A protein surface that mixes charged and nonpolar groups poses a problem of balance: a binder gains by covering hydrocarbon, but pays for each polar group it takes out of water without supplying a partner. The site considered here, on a lipocalin/cytosolic fatty-acid binding domain-containing protein from the tick Amblyomma, spreads such a mixture over strands and loops. The binder is a nanobody. Every structure and outcome described is computed, and none comes from a binding measurement.

Target sequence: MLTMLTVALSLFSLVSSKSSNAQNIPYEEDPVHFHEQYILHVVTINERLYTKSRNHQTSSHYRCQSADMIERISDTEYKYKLRARNGNQSTDPYVEHKAYAKLFKTGKHSDYNAASITMLNSIDPSLRRVSGSGPGTLHEVHTTMKLMTMNDKETCFVFVVETGGNQKQCEILMTATTAAENIPEQCKKVYEKECLGPYLTLYDNTCQ

Starting nanobody: EVQLVESGGGLVQAGGSLRLSCVASGIDVAIRVLAWYRQPPGNERDWVATIMGRSTFYADSVKGRFTVSRDNAKNTLYLQMNSLEPEDTATYYCWDDMDDIWGQGTLVTVSS

Here is the predicted structure of the unmutated complex.
Amino acid sequence: MLTMLTVALSLFSLVSSKSSNAQNIPYEEDPVHFHEQYILHVVTINERLYTKSRNHQTSSHYRCQSADMIERISDTEYKYKLRARNGNQSTDPYVEHKAYAKLFKTGKHSDYNAASITMLNSIDPSLRRVSGSGPGTLHEVHTTMKLMTMNDKETCFVFVVETGGNQKQCEILMTATTAAENIPEQCKKVYEKECLGPYLTLYDNTCQ
Amino acid sequence: EVQLVESGGGLVQAGGSLRLSCVASGIDVAIRVLAWYRQPPGNERDWVATIMGRSTFYADSVKGRFTVSRDNAKNTLYLQMNSLEPEDTATYYCWDDMDDIWGQGTLVTVSS
């Protein structure tokens, strides 16, 4: 199961890690930072978003991971095209996969700050569809992402990916037009402080 | 317009083999997540196999007997079915994850 789930989620890869026993309010739930966490600003971007870096290693060889919003289904539900290159070489093949993002609020947020990512796919059929309908058996995979921060220009975004592990698993997303640039200071500072490195960089200038 | 067209079904004796084809247009088979499903007579569609990038996945009932593959130059998905059993009798469909498009299906009948 976890091996199959890792393959299915390799576009947004998850690995469990040891938790820290933090008694402070997490950054993503601290009201001081709510103004950095309007996820509606992310889902209204029409530009491709690349995963620039993440702080955790997976068994996946996927690189050049990206997301395009392709359909606004409702105020809270969005269809995405997820795309990644299966390997380190510029000639390695890409894979495209759909996902649905459903926005919600966590903790004391009055505005949407989080998304439940659902992939309706058959990559691991042992995962039963929990709310599904339609022909045949489709398996749903769910991941929660919370927006921790973004910069004023809305070109970089730090997400925490909710897992059962001890350490926050984080991803830095950047717009396609800026993905080749250094990570803006706002995203860099929050990532380094809250996610505690390292940088596994998934983007380079060979990404298409 | 995206289209998937299955072929290669037919009548086969138990223990025999068939290869199904799914020719795609409007999409690039090389980059899509594609799957085979089957619908036995009077039953719901069941998942059979998926290909994603370089990885393949199989339902337990067909593992070791069926192989999913693709030919990127022909933009075609294949299902090689070996050691066929009467329980494999079904209409077989190919499916594209991204656009949620199904082919019309190809009937496989396995006689004892």

Residues are numbered sequentially along each chain, not by an antibody scheme. Each step mutates the incumbent, the best nanobody so far, and is judged against it.

## Step 1: Tyrosine at 32

R32->Y, in CDR1, ranks worse, and the starting design remains the incumbent. Arginine forms a salt bridge with target E96, whereas tyrosine only grazes that residue. Losing the charge pair is a likely cause, although the nanobody also shifts, trading contacts with target Y94 and N86 for V95 and P93.

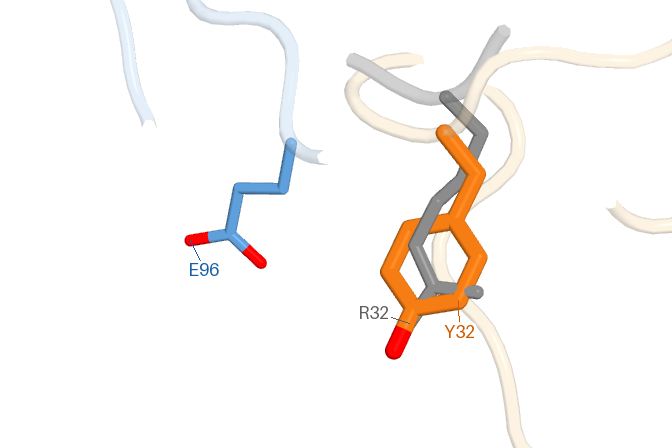
R32->Y beside target E96, with the old side chain in gray, the new one in orange and the target in blue. Throughout, dashed lines are the polar contacts of just the one model drawn; only those that persist from model to model count as bonds in the text.

## Step 2: Phenylalanine at 52

With M52->F, in CDR2, the modelled interface improves, and the mutation is kept. Methionine hardly reaches target V95, while phenylalanine rests against V95, H97 and S122. The broad, rigid ring appears to span the gap between a target strand and the neighbouring loop.

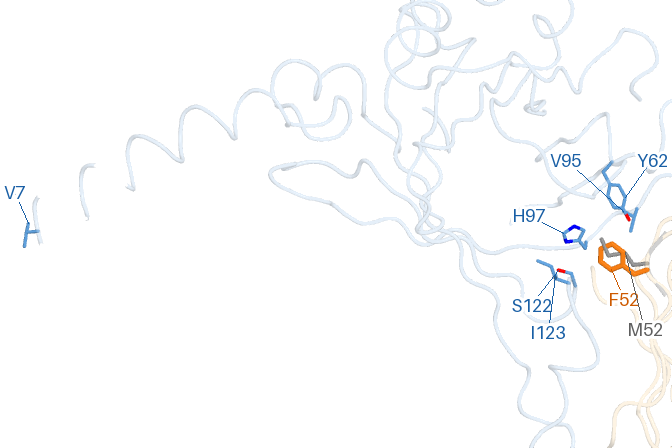
M52->F with target V95, H97, S122 and nearby residues.

## Step 3: Leucine at 54

R54->L, in CDR2, outperforms the incumbent in silico and replaces it. Arginine pairs with target D92 and lies against P93; leucine, in a shifted pose, keeps only the proline contact. A salt bridge can yield little once desolvation is paid for, and a compact nonpolar group may be the better partner for the proline ring.

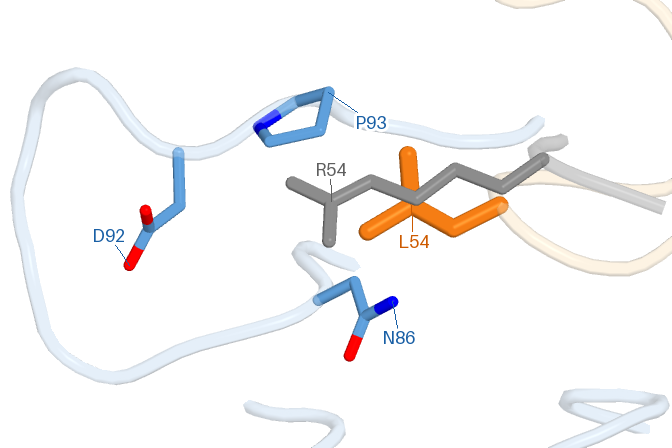
R54->L with target N86, D92 and P93.

## Step 4: Histidine at 100

D100->H, in CDR3, ranks far worse and is dropped. Aspartate makes only glancing contact with target K98, yet the histidine variant cannot be placed reliably on the target. A negative charge near the lysine may help, but the direct contacts do not explain so large a loss.

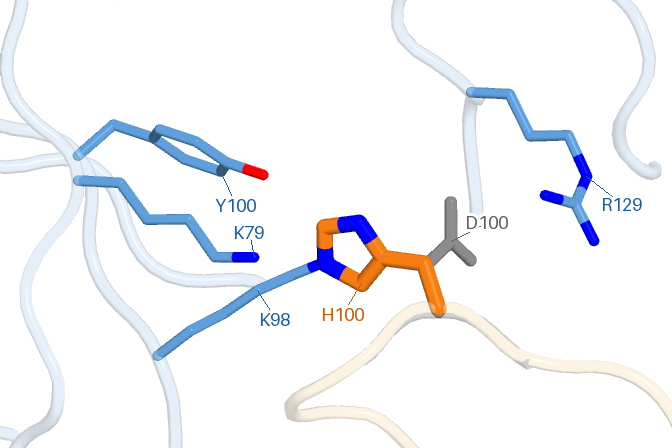
D100->H laid onto the earlier design's pose, with target K79, K98, Y100 and R129.

## Step 5: Leucine at 97

Predicted affinity is far lower with D97->L in CDR3, so aspartate stays. Leucine touches target H97 and K98 and retains the hydrogen bond from its own backbone to K98. Its side chain, however, cannot bond to the K98 backbone as the carboxylate does, which probably matters. Binder M98 also loses its backbone hydrogen bond to target K79, and binder R45 leaves target P135.

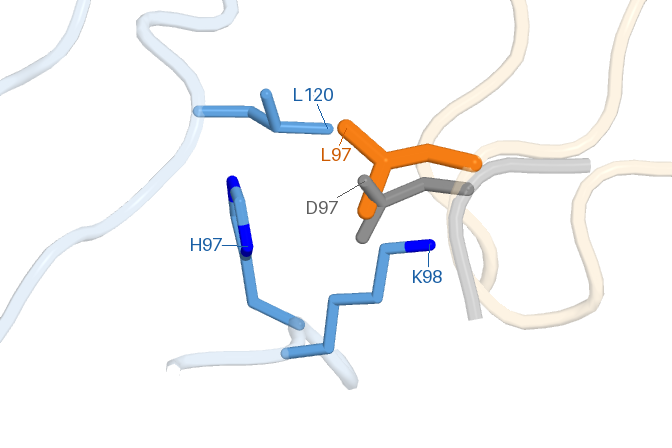
D97->L with target H97, K98 and L120.

## Step 6: Tryptophan at 32

R32->W, in CDR1, underperforms by a wide margin in silico and is discarded. It removes the charge that pairs with target E96, and no dependable binding pose emerges. Both aromatic replacements thus suggest that this glutamate calls for a positive partner.

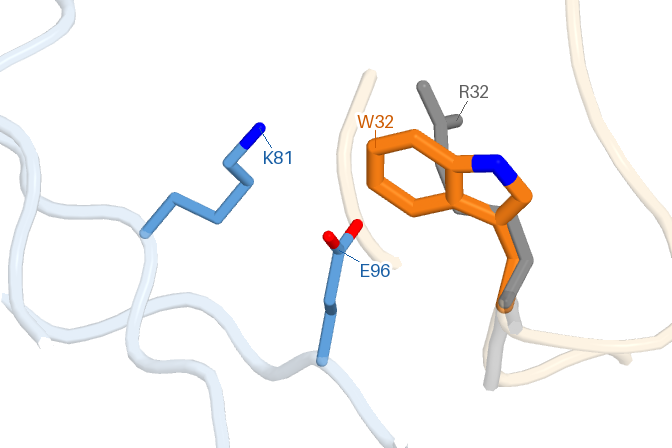
R32->W with target K81 and E96.

## Step 7: Leucine at 52

The modelled interface deteriorates sharply with F52->L in CDR2, and phenylalanine is retained. Leucine still meets target V95 but exchanges V7, H97 and S122 for I123 and D124. The nanobody moves, and its R45 parts from target P135. Nonpolar character alone is evidently insufficient here.

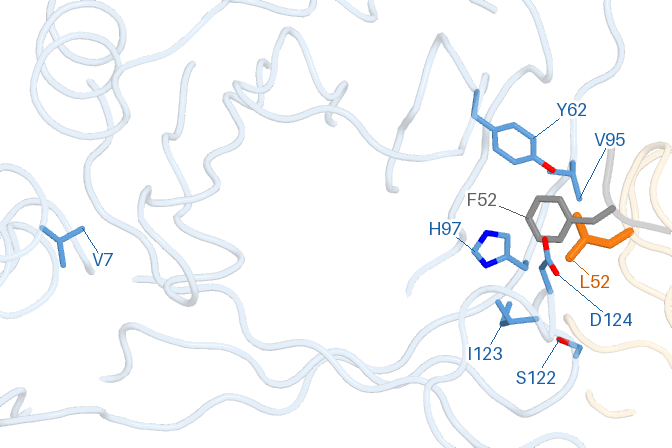
F52->L among target residues including V95, H97, S122, I123 and D124.

## Step 8: Lysine at 57

F57->K, in CDR2, ranks far worse, leaving the incumbent in place. The ring lies against target I123, whereas lysine meets D124 without forming a salt bridge. As the pose changes, binder F52 loses target H97, binder R45 loses target P135, and binder D97 loses its bond to the target K98 backbone. The ring may therefore help hold the wider interface in register.

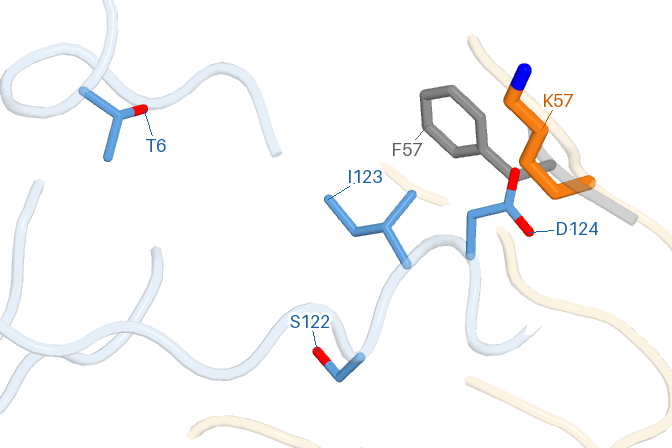
F57->K with target T6, S122, I123 and D124.

## Step 9: Leucine at 98

M98->L, in CDR3, gives higher predicted affinity and is carried forward. Leucine preserves the backbone hydrogen bond to target K79 and the contacts with K81, H97 and K98, giving up only E96. Meanwhile binder V33 gains contact with target H97, and binder D97 forms a salt bridge with target K98. The shorter, branched side chain may fit the hydrocarbon stems of the lysines while letting its neighbours settle.

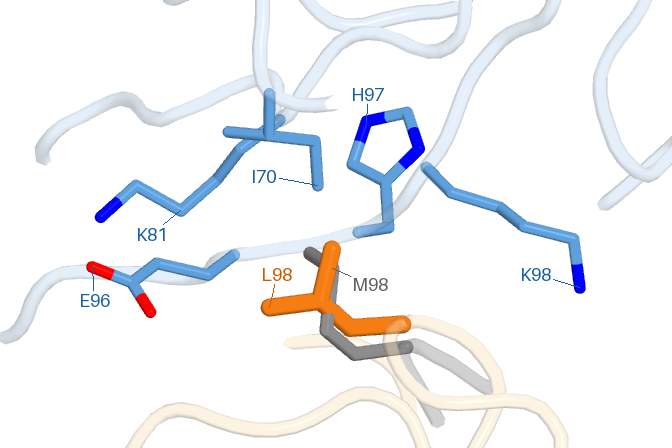
M98->L with target I70, K81, E96, H97 and K98.

## Step 10: Glycine at 52

F52->G, in CDR2, underperforms in silico and is not kept. Contacts with target V95, H97 and S122 dwindle to a brush with V95, and the salt bridge from binder D97 to target K98 disappears. Framework residue W47 picks up target G136 and T137, apparently too little to make up for the missing ring.

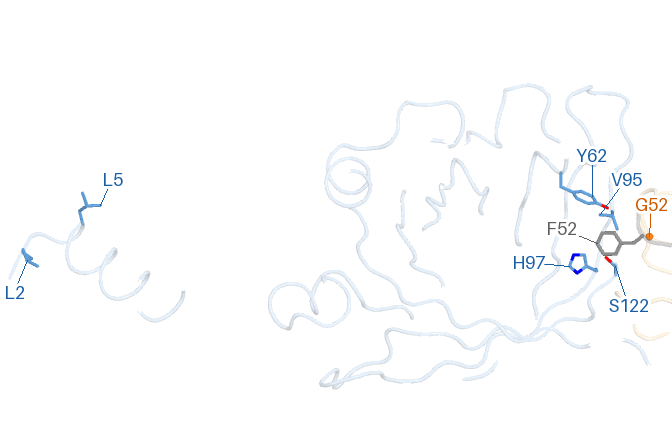
F52->G with target V95, H97, S122 and surrounding residues.

## Step 11: Isoleucine at 53

With G53->I, in CDR2, predicted affinity is much lower, and glycine remains. Glycine scarcely meets target Y62 and V95; isoleucine presses against both and against N86. But the nanobody is displaced, and its V33, L54 and F57 lose target H97, P93 and P125, respectively. The added bulk seems to act as a wedge, making local contacts at the expense of those around it.

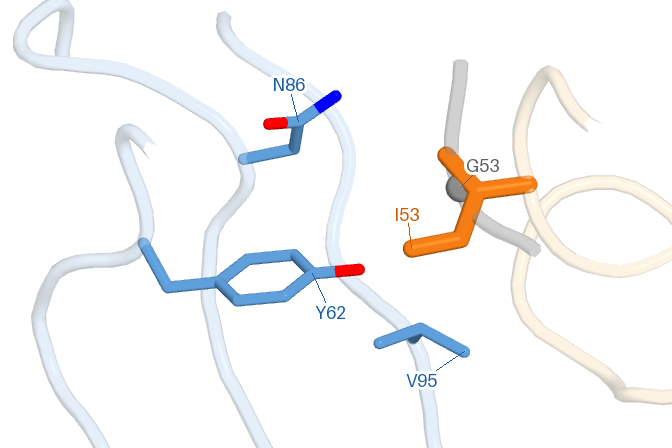
G53->I with target Y62, N86 and V95.

## Step 12: Methionine at 52

F52->M, which restores the original CDR2 residue, ranks worse and is set aside. Methionine reaches target V95 and H97 but not S122. In the altered pose, binder F57 leaves target P125 and binder D97 loses its salt bridge. The preference seen in step 2 thus survives the intervening mutations.

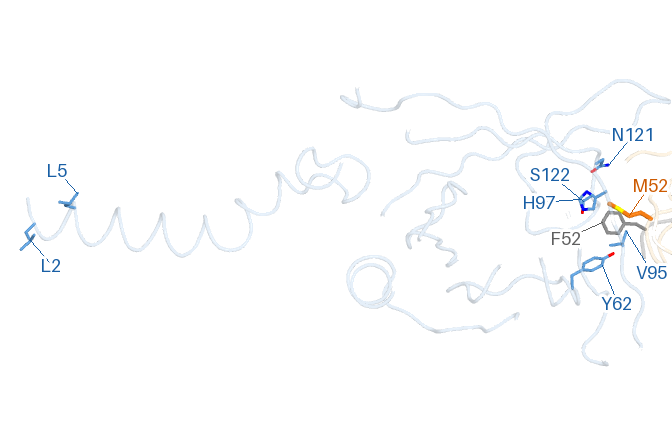
F52->M among target residues including V95, H97, N121 and S122.

## Step 13: Valine at 30

A30->V, in CDR1, leaves predicted affinity essentially unchanged, and the incumbent stands. Both side chains merely skim target Y94, so the extra carbons presumably find little to cover.

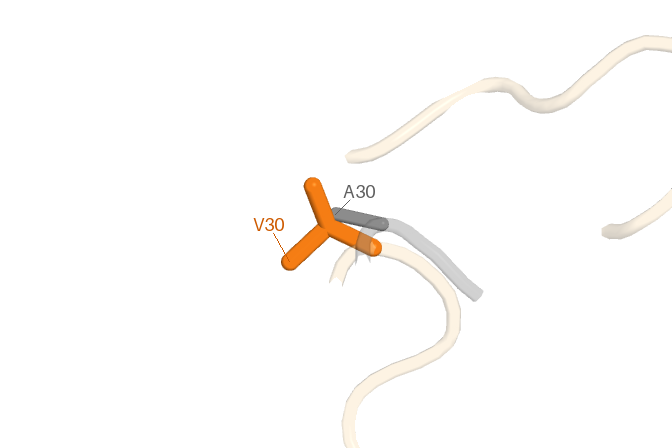
A30->V, with no target residue near enough to be drawn.

## Step 14: Tyrosine at 33

V33->Y, in CDR1, makes the modelled interface deteriorate greatly, so valine is retained. The main-chain hydrogen bond with target E96 persists, but the side chain leaves H97 for L120. The pose shifts, separating binder L54 and F57 from target P93 and P125 and breaking the salt bridge of binder D97. Tyrosine is probably too large for the space valine occupies.

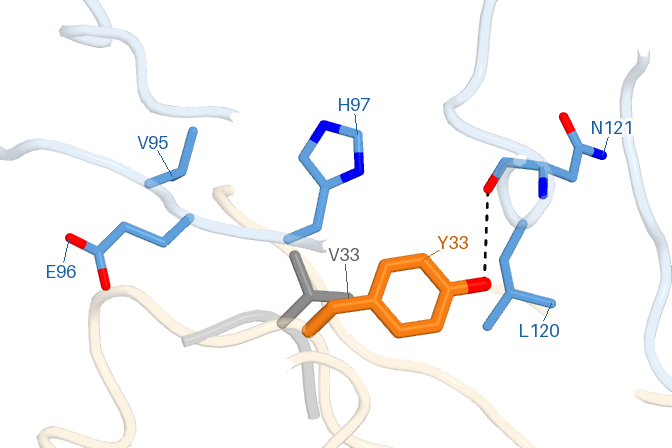
V33->Y with target V95, E96, H97, L120 and N121.

## Step 15: Serine at 97

D97->S, in CDR3, ranks far worse and is rejected. Serine keeps only the hydrogen bond from its backbone to target K98. Gone are the salt bridge, the side-chain bond to the K98 backbone and the contacts with target H97 and L120; binder V33 also loses H97. Since neither leucine nor serine substitutes for aspartate, the carboxylate itself appears to matter.

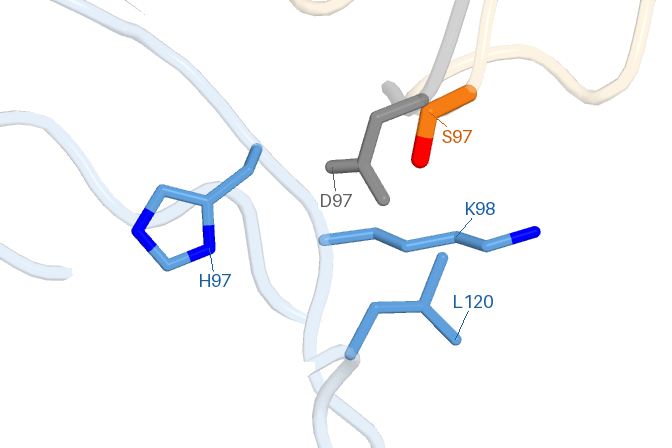
D97->S with target H97, K98 and L120.

## Step 16: Leucine at 50

T50->L, in CDR2, outperforms the incumbent in silico and takes its place. Threonine, hydrogen-bonded to target S122 in the starting design, by now has no consistent partner. Leucine reaches target L120, P125 and L138, and binder W47 gains contact with target G136. Covering this nonpolar cluster at little polar cost plausibly accounts for the gain.

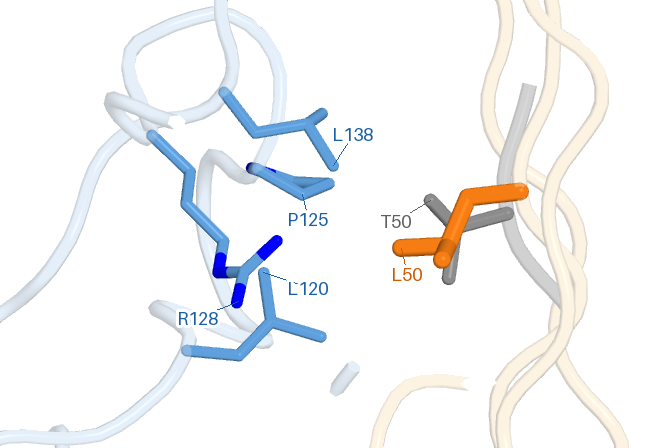
T50->L with target L120, P125, R128 and L138.

## Step 17: Valine at 52

F52->V, in CDR2, ranks about level with the incumbent, which keeps its phenylalanine. Valine contacts target I123 instead of V95, H97 and S122. The nanobody repositions: its W47 gains target T137 but loses a main-chain hydrogen bond with G136, and its F57 moves from target P125 to R128. These new contacts may compensate, perhaps helped by binder L50, but they do not clearly explain why valine is tolerated when leucine at 52 earlier is not.

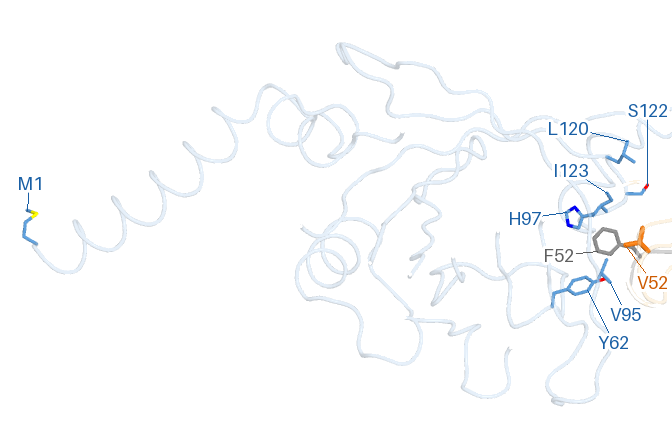
F52->V among target residues including V95, H97, S122 and I123.

## Step 18: Serine at 98

Predicted affinity is far lower after L98->S in CDR3, and leucine stays. Serine keeps the backbone hydrogen bond to target K79 and adds bonds to the backbone of E96 and H97, but forfeits the packing against K81, H97 and K98. Binder R32 also comes close to the like charge of target K81. The new hydrogen bonds apparently cannot offset the lost nonpolar contact and the possible repulsion.

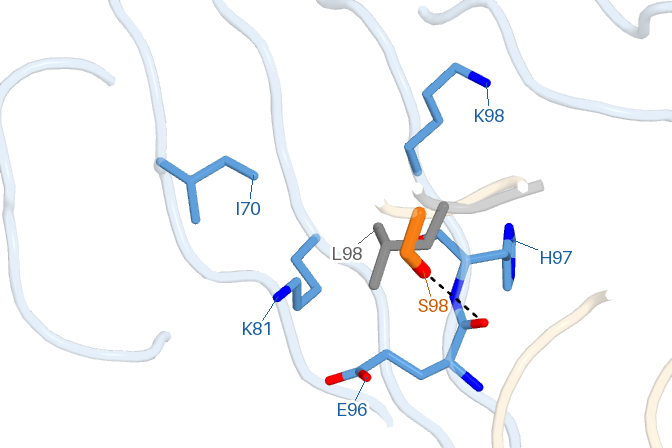
L98->S with target I70, K81, E96, H97 and K98.

## The resulting nanobody

The best design carries T50->L, M52->F, R54->L and M98->L. It ranks far better than the start, and its interface is predicted with confidence.

Final sequence: EVQLVESGGGLVQAGGSLRLSCVASGIDVAIRVLAWYRQPPGNERDWVALIFGLSTFYADSVKGRFTVSRDNAKNTLYLQMNSLEPEDTATYYCWDDLDDIWGQGTLVTVSS

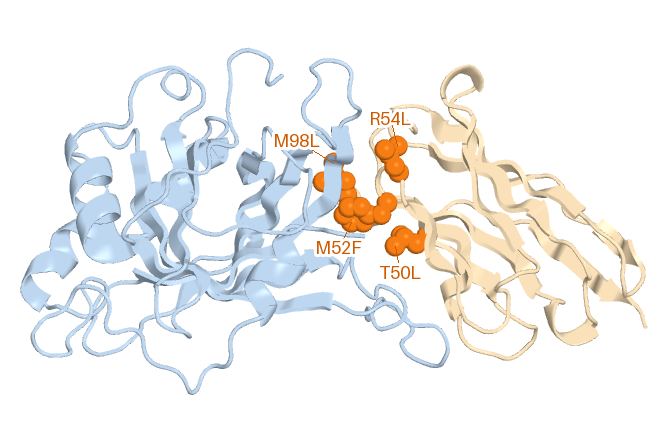
The whole final complex, with the target in pale blue, the nanobody in pale orange and the side chains that differ from the start as orange spheres.

## What the target asks of a binder

The predictions favor a few polar anchors along the target strand from Y94 to K98, flanked by well-fitted nonpolar groups. Binder R32 supplies a positive charge for target E96, binder I31 pairs with the same residue through the main chain, and binder D97 offers a carboxylate to target K98.

Around these anchors, leucine is favored at binder position 50 for target L120, P125 and L138, at 54 for target P93, and at 98 for target K81, H97 and K98. Binder W47 and F57 lay aromatic rings against the target loops. At binder position 52, phenylalanine is preferred over methionine, leucine and glycine, although valine ranks about equally in the design carrying L50.

The predictions argue against bulk at binder positions 33 and 53, aromatic residues at 32, lysine at 57, serine at 98, histidine at 100 and loss of the carboxylate at 97. They favor filling available space while preserving the anchors, since a new contact can cost more elsewhere than it gains locally.